The target is a periplasmic protein from Roseimaritima, possibly just one domain of it: MPQLSLDECVSASLLRVCGADVVRDVRCESHEGKVTLTGSVSNREDLAMCGTVARTVPNVRSVDNQLTVADEA

The starting binder is a nanobody, numbered sequentially along its chain: QVQLVESGGGVVQAGGSLRLSCAASGSIFRILLMAWYRQAPGNVRRLVAAITSRDRILNYEDSVRGRFTISRDNAENTVSLQMNSLKPEDTAIYYCNVDYDDRRNRKEYESWGQGTQVTVSS

In silico complex, binder last:
Amino acid sequence: MPQLSLDECVSASLLRVCGADVVRDVRCESHEGKVTLTGSVSNREDLAMCGTVARTVPNVRSVDNQLTVADEA
Amino acid sequence: QVQLVESGGGVVQAGGSLRLSCAASGSIFRILLMAWYRQAPGNVRRLVAAITSRDRILNYEDSVRGRFTISRDNAENTVSLQMNSLKPEDTAIYYCNVDYDDRRNRKEYESWGQGTQVTVSS
Repeated sequence: MPQLSLDECVSASLLRVCGADVVRDVRCESHEGKVTLTGSVSNREDLAMCGTVARTVPNVRSVDNQLTVADEA
Repeated sequence: QVQLVESGGGVVQAGGSLRLSCAASGSIFRILLMAWYRQAPGNVRRLVAAITSRDRILNYEDSVRGRFTISRDNAENTVSLQMNSLKPEDTAIYYCNVDYDDRRNRKEYESWGQGTQVTVSS
């Protein structure tokens, strides 16, 4: 049986470490070890946290953090 | 741009302690996250611990749990790593990492220090 893909591994790690409320609107895609995060989070600390967690996942070579903050006040 | 100045590394006997420090300076609007990584010979760089601007701590390595403490000083834009009960397997180059905002465009930026060697002899 196939193992999880890289983007699935990153998504699982984000959910586990950051929590469902933080990553509810976060999407993850990967291409040749580059992980791209899109969607939105509630604040900039959560934005930075998601980027850091993604960088810790095995086989991630780089992270392109394109998340936005949903509350732009 | 942000410059990182690391200090506190060195050679220490097993069971000893070291305190690493990293000060961020330059045009900083807001620091989002500060972290320590380490890279042992022949291995990839791995997160040791990180701390957010609201003092949320991310500790990833079980082997350092209870021995290492990350802290930050917002007034000095400094992150520290207190390393107690050091073991030979803690030998590595330790890197400071900072995620920060720029005032003008609100983009996330990242800076790395040059690294500081920690060597724990048995």

The site is a helical surface of the target, where Val17, Cys18, Leu47, Ala48, Met49, Thr52, Val53 and Thr56 form a largely nonpolar patch alongside the charged Arg44, Glu45 and Arg55. Every structure and every effect on binding described here was computed, with nothing measured at the bench.

The first design paired L32I in CDR1 with D101E in CDR3. Leu32 had rested against the target's Arg44 and Ala48, while Asp101 formed a salt bridge with Arg44. The modelled interface held steady, and neither change was kept. Ile32 also reached Glu45, Glu101 preserved the bridge, and the binder's Arg30 paired with Glu45, so the chemistry stayed broadly similar.

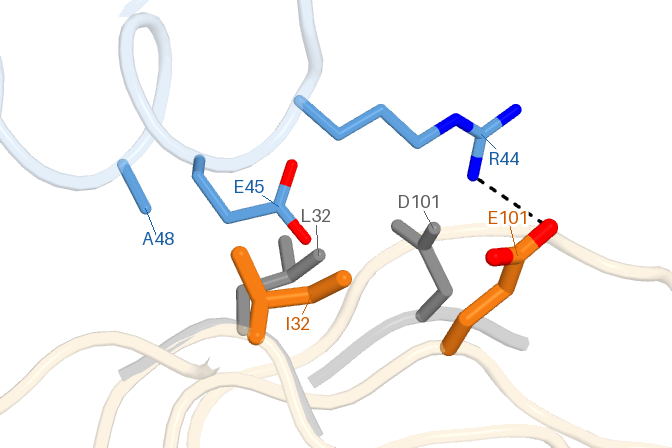
L32I and D101E near the target's Arg44, Glu45 and Ala48, with old side chains in gray, new ones in orange and target residues in blue. These views use one predicted model apiece and draw its polar contacts as dashes; the text counts only contacts that most of the models share.

D101E was then tried alone, lengthening the acid that met the target's Arg44. Again the modelled interface was about level with the start. Glutamate keeps the charge, but its placement was too uncertain to say whether the bridge survived.

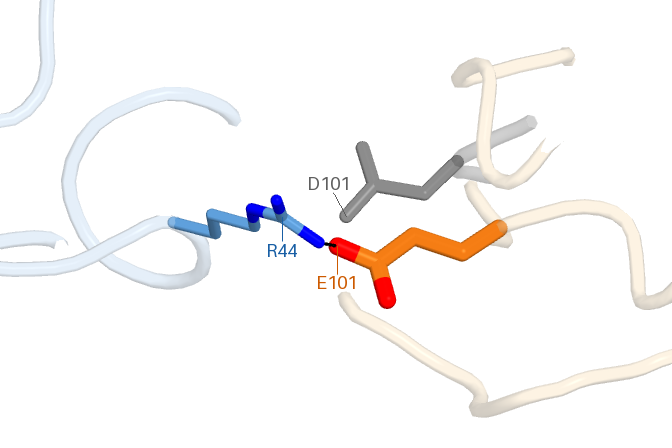
D101E beside the target's Arg44.

Next came L33I with R56I. Leu33 had touched the target's Ala48 and Met49, and Arg56 in CDR2 had leaned on Met49. This left the modelled interface essentially unchanged. Ile33 kept the same partners and Ile56 made no consistent contact, while the binder's Leu58 picked up the target's Thr52, perhaps compensating.

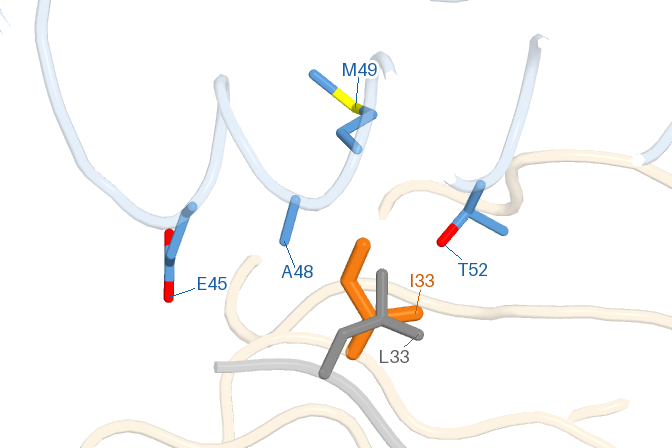
L33I among the target's Glu45, Ala48, Met49 and Thr52.

L32T put a smaller, polar residue where leucine had met the target's Arg44 and Ala48. The modelled interface neither improved nor deteriorated, so the starting design remained the current lead. Thr32 held only Arg44, and the binder's Tyr37 gained a hydrogen bond to the target's Arg55. Leucine's contact with Ala48 seemed dispensable.

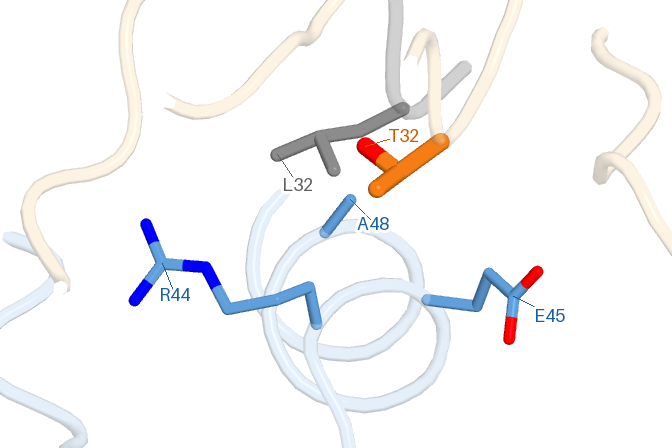
L32T with the target's Arg44, Glu45 and Ala48.

L32Y changed the same leucine, this time alongside R54S, which removed a CDR2 salt bridge to the target's Glu45. The modelled interface improved, and this design became the current lead. Tyr32 lay against Arg44 and Glu45, plausibly because a broad ring suits the aliphatic stems of charged side chains. Ser54 hydrogen-bonded to Glu45 through both backbone and side chain.

Elsewhere, the binder's Thr52 bonded to Glu45, Leu33 reached the target's Thr52, and Arg56 bonded to the backbone of Val17. The binder's Arg30 also no longer sat near the like-charged Arg44. This design alone could not apportion the credit.

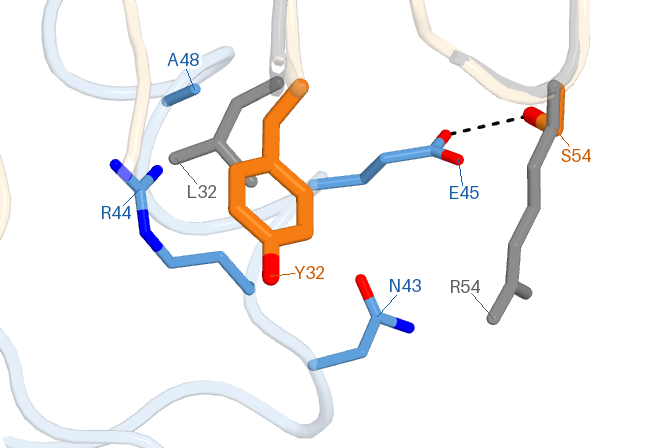
L32Y and R54S near the target's Asn43, Arg44, Glu45 and Ala48.

Y32G took away the ring lying on the target's Arg44 and Glu45. The modelled interface deteriorated sharply, with no reliable pose for the glycine. Losing the side chain probably cost packing and may have loosened CDR1.

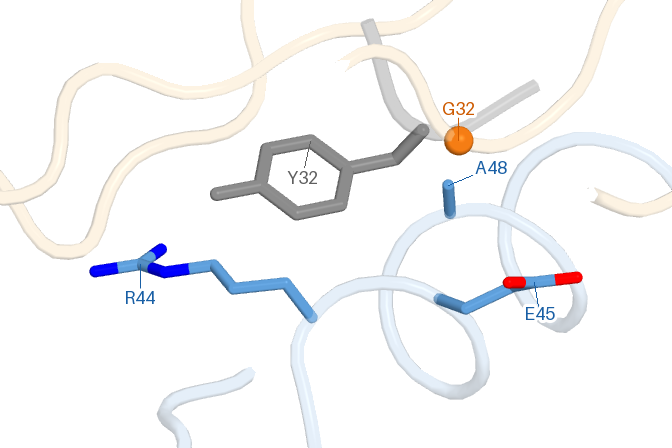
Y32G beside the target's Arg44, Glu45 and Ala48.

S54R restored arginine where serine had hydrogen-bonded to the target's Glu45. The modelled interface matched the current lead, which kept its serine. Arg54 retained the backbone bond and regained the salt bridge, and the binder's Tyr60 touched Val17. Since either residue served, the earlier gain appears to belong to Tyr32.

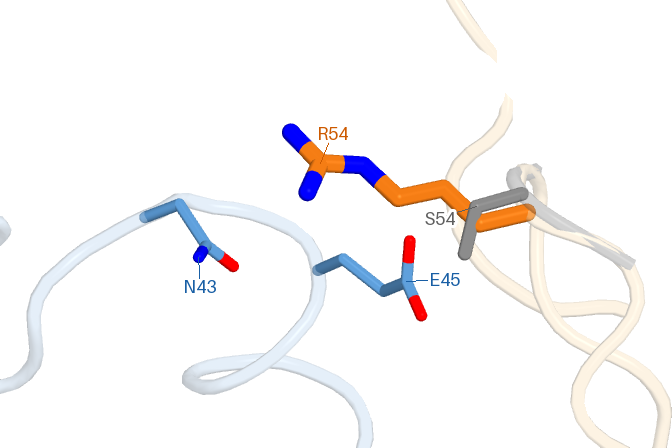
S54R with the target's Asn43 and Glu45.

In CDR3, Y100Q replaced a tyrosine involved in a backbone hydrogen bond with the target's Arg44. A large deterioration of the modelled interface followed, and the glutamine could not be placed reliably. That bond hardly explains the result, since glutamine has the same backbone. The ring may instead support the loop's shape.

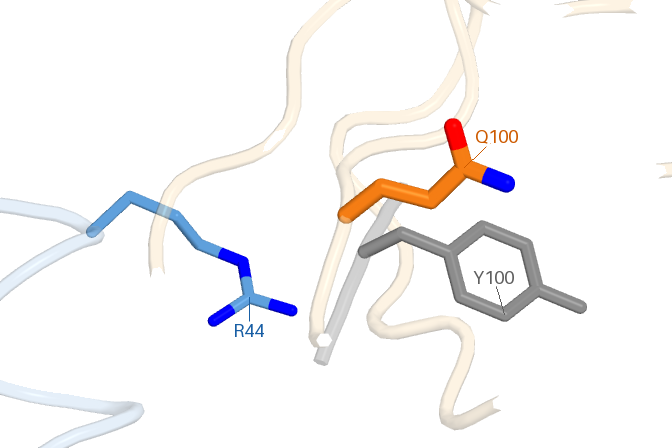
Y100Q near the target's Arg44.

L33F and S54Y introduced aromatic rings together. Leu33 had nestled against the target's Ala48 and Thr52, and Ser54 had bonded to Glu45. The modelled interface deteriorated badly, leaving both positions unresolved. Crowding is plausible, perhaps more so at 33 because 54 had accommodated arginine, but neither change was isolated.

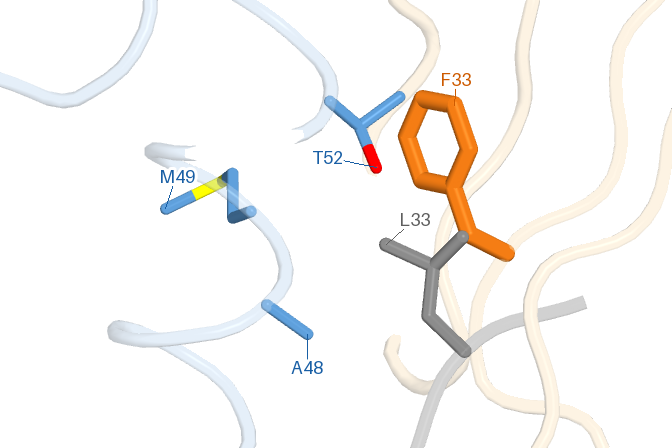
L33F facing the target's Ala48, Met49 and Thr52.

T52K altered the binder's Thr52, which both touched and hydrogen-bonded to the target's Glu45. Here the modelled interface deteriorated steeply, and no dependable pose emerged. Although lysine complements glutamate in charge, it may be too long for a spot where a short hydroxyl side chain already reaches.

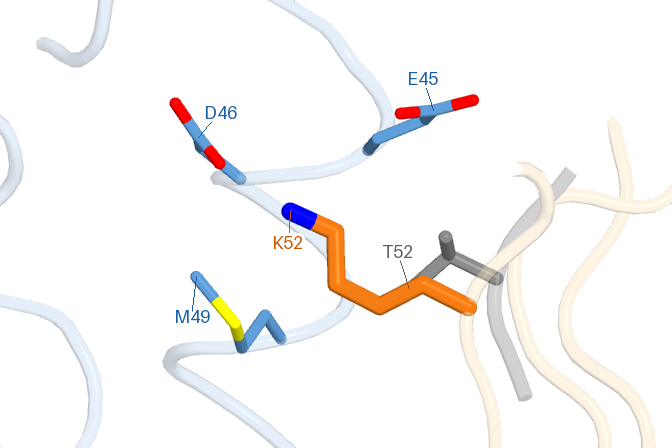
T52K near the target's Glu45, Asp46 and Met49.

The next design combined N59G and D101G. Asn59 had only grazed the target's Thr56, whereas Asp101 formed its salt bridge with Arg44. The modelled interface deteriorated, with neither glycine placed convincingly. The missing charge or the extra backbone flexibility could be responsible.

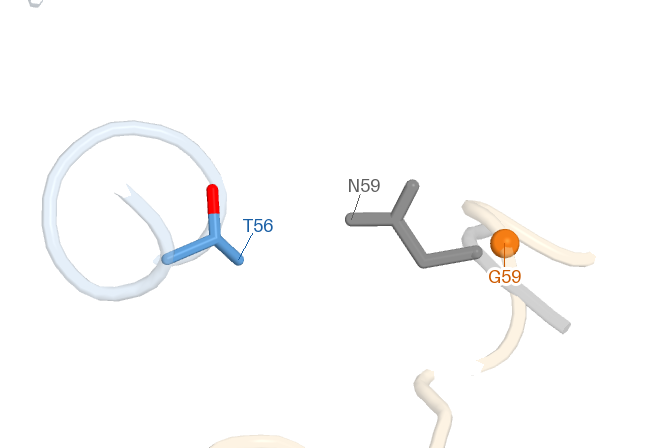
N59G beside the target's Thr56.

N59S changed only the asparagine that brushed the target's Thr56. It made no appreciable difference to the modelled interface and was not kept. Ser59 had no lasting contact, which suggests asparagine's contribution was small. That casts some suspicion on D101G in the preceding pair, though serine is a gentler substitute than glycine.

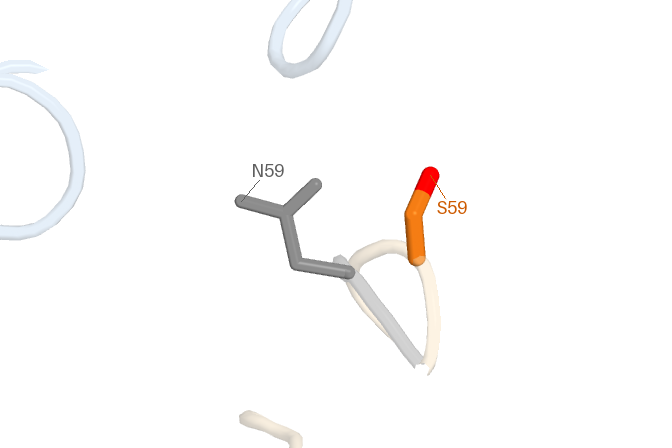
N59S, with the old binder laid onto the new pose and no target residue close enough to draw.

R56P replaced the arginine that lay on the target's Met49 and bonded to the backbone of Val17. The modelled interface deteriorated, and the proline's position was uncertain. Isoleucine had been tolerated here in an earlier pair, before the Val17 bond appeared, so the cost may reflect either that bond or proline's constraint on CDR2.

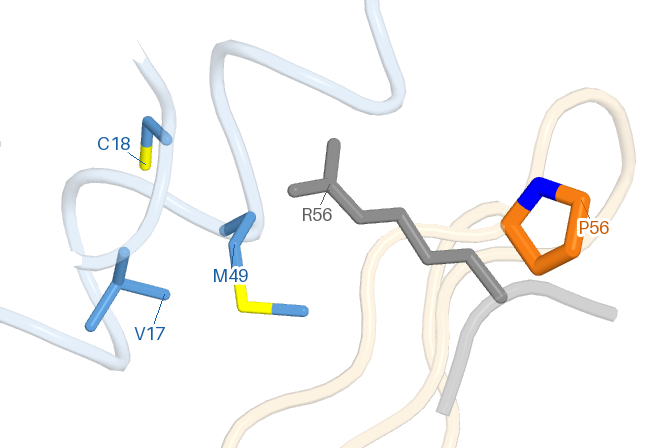
R56P with the target's Val17, Cys18 and Met49.

Y32L and D101E together exchanged the ring on the target's Arg44 and Glu45 for leucine and lengthened the acid paired with Arg44. Against the current lead, the modelled interface deteriorated, with no trustworthy pose for either residue. D101E had been neutral in the starting design, making the lost tyrosine the likelier cause.

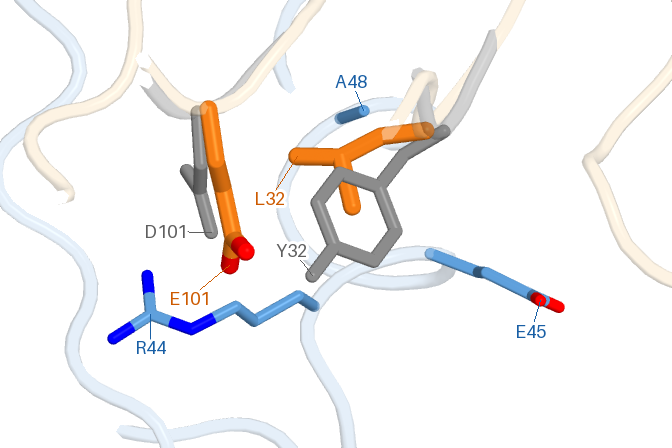
Y32L and D101E near the target's Arg44, Glu45 and Ala48.

S53F swapped a serine hydrogen-bonded to the target's Glu45 for a bulky ring. The modelled interface stayed about level, and the serine was retained. Phe53 still bonded to Glu45 through its backbone. The binder's Leu33 and Tyr37 gained packing on Met49 and Thr56 respectively, perhaps offsetting the hydrogen bonds lost by Arg56 and Tyr100.

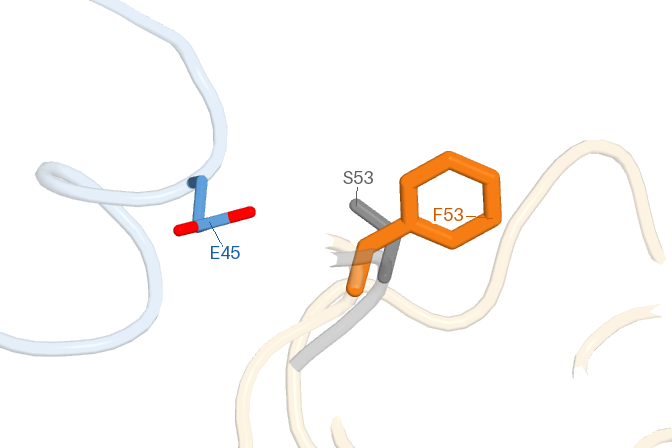
S53F beside the target's Glu45.

D99I removed a CDR3 aspartate that formed a salt bridge with the target's Arg44 and pressed against Ala48. The modelled interface improved, making this the current lead. Ile99 kept the Ala48 contact, and a nonpolar side chain probably suits that methyl group better than a charge that must shed water. The binder's Tyr37 gained packing on Arg55, and Tyr60 on Val17 and Val53, while Tyr100 lost its backbone bond.

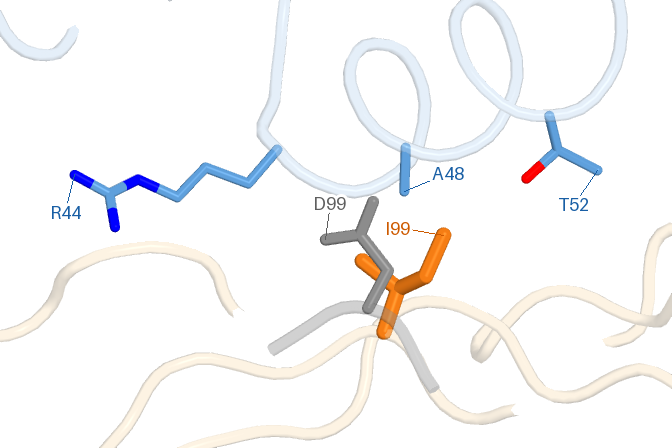
D99I among the target's Arg44, Ala48 and Thr52.

E108L changed a CDR3 glutamate that only skimmed the target's Arg44, Leu47 and Ala48. The modelled interface improved again, and the change was kept. Leu108 settled against the target's Leu47 and the side chain of Arg44, apparently turning a poorly used charge into useful hydrophobic contact. The gain came even though Tyr60 lost its recent contacts and Asp101 kept only its salt bridge.

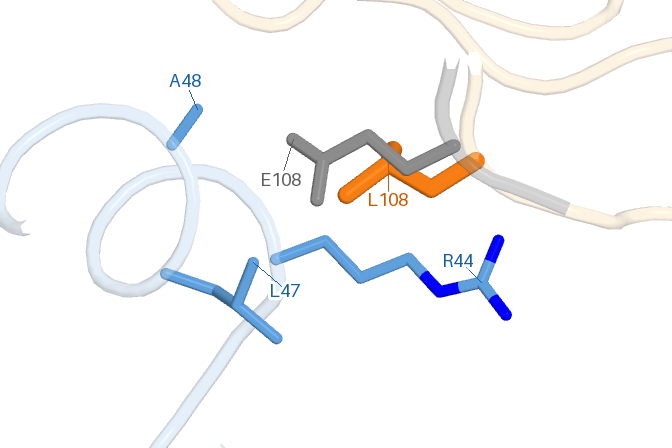
E108L with the target's Arg44, Leu47 and Ala48.

That design was the best overall. It carried L32Y, R54S, D99I and E108L, and its modelled interface was confidently placed and greatly improved over the start.

Its sequence is: QVQLVESGGGVVQAGGSLRLSCAASGSIFRIYLMAWYRQAPGNVRRLVAAITSSDRILNYEDSVRGRFTISRDNAENTVSLQMNSLKPEDTAIYYCNVIYDDRRNRKLYESWGQGTQVTVSS

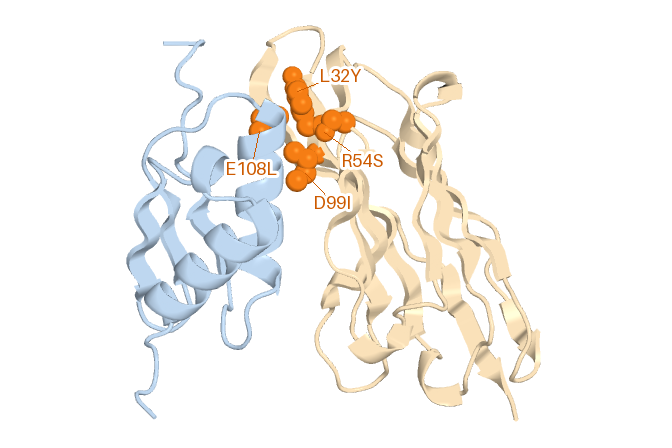
The final complex, with the target in pale blue, the binder in pale orange and side chains that differ from the start as orange spheres.

For this target, the predictions favor nonpolar contact around Ala48 and Leu47, supplied by the binder's Ile99, Leu108 and an aliphatic residue at 33, with tyrosine at 32 covering the target's Arg44 and Glu45. Acids at 99 and 108 were less suitable despite the nearby arginine. The final model did retain salt bridges from the binder's Asp101 to Arg44 and from Glu110, which was never varied, to Arg55.

The target's Glu45 appears best met by CDR2 hydrogen bonds, with a short threonine at binder position 52 and more freedom at 53 and 54. The binder's Arg56 extends the modelled interface to Val17, Cys18 and Met49, and Tyr100 seems worth preserving even without a direct contact. The predictions argue against glycine at 32, lysine at 52, proline at 56 and glutamine at 100, as well as paired aromatics at 33 and 54 or paired glycines at 59 and 101.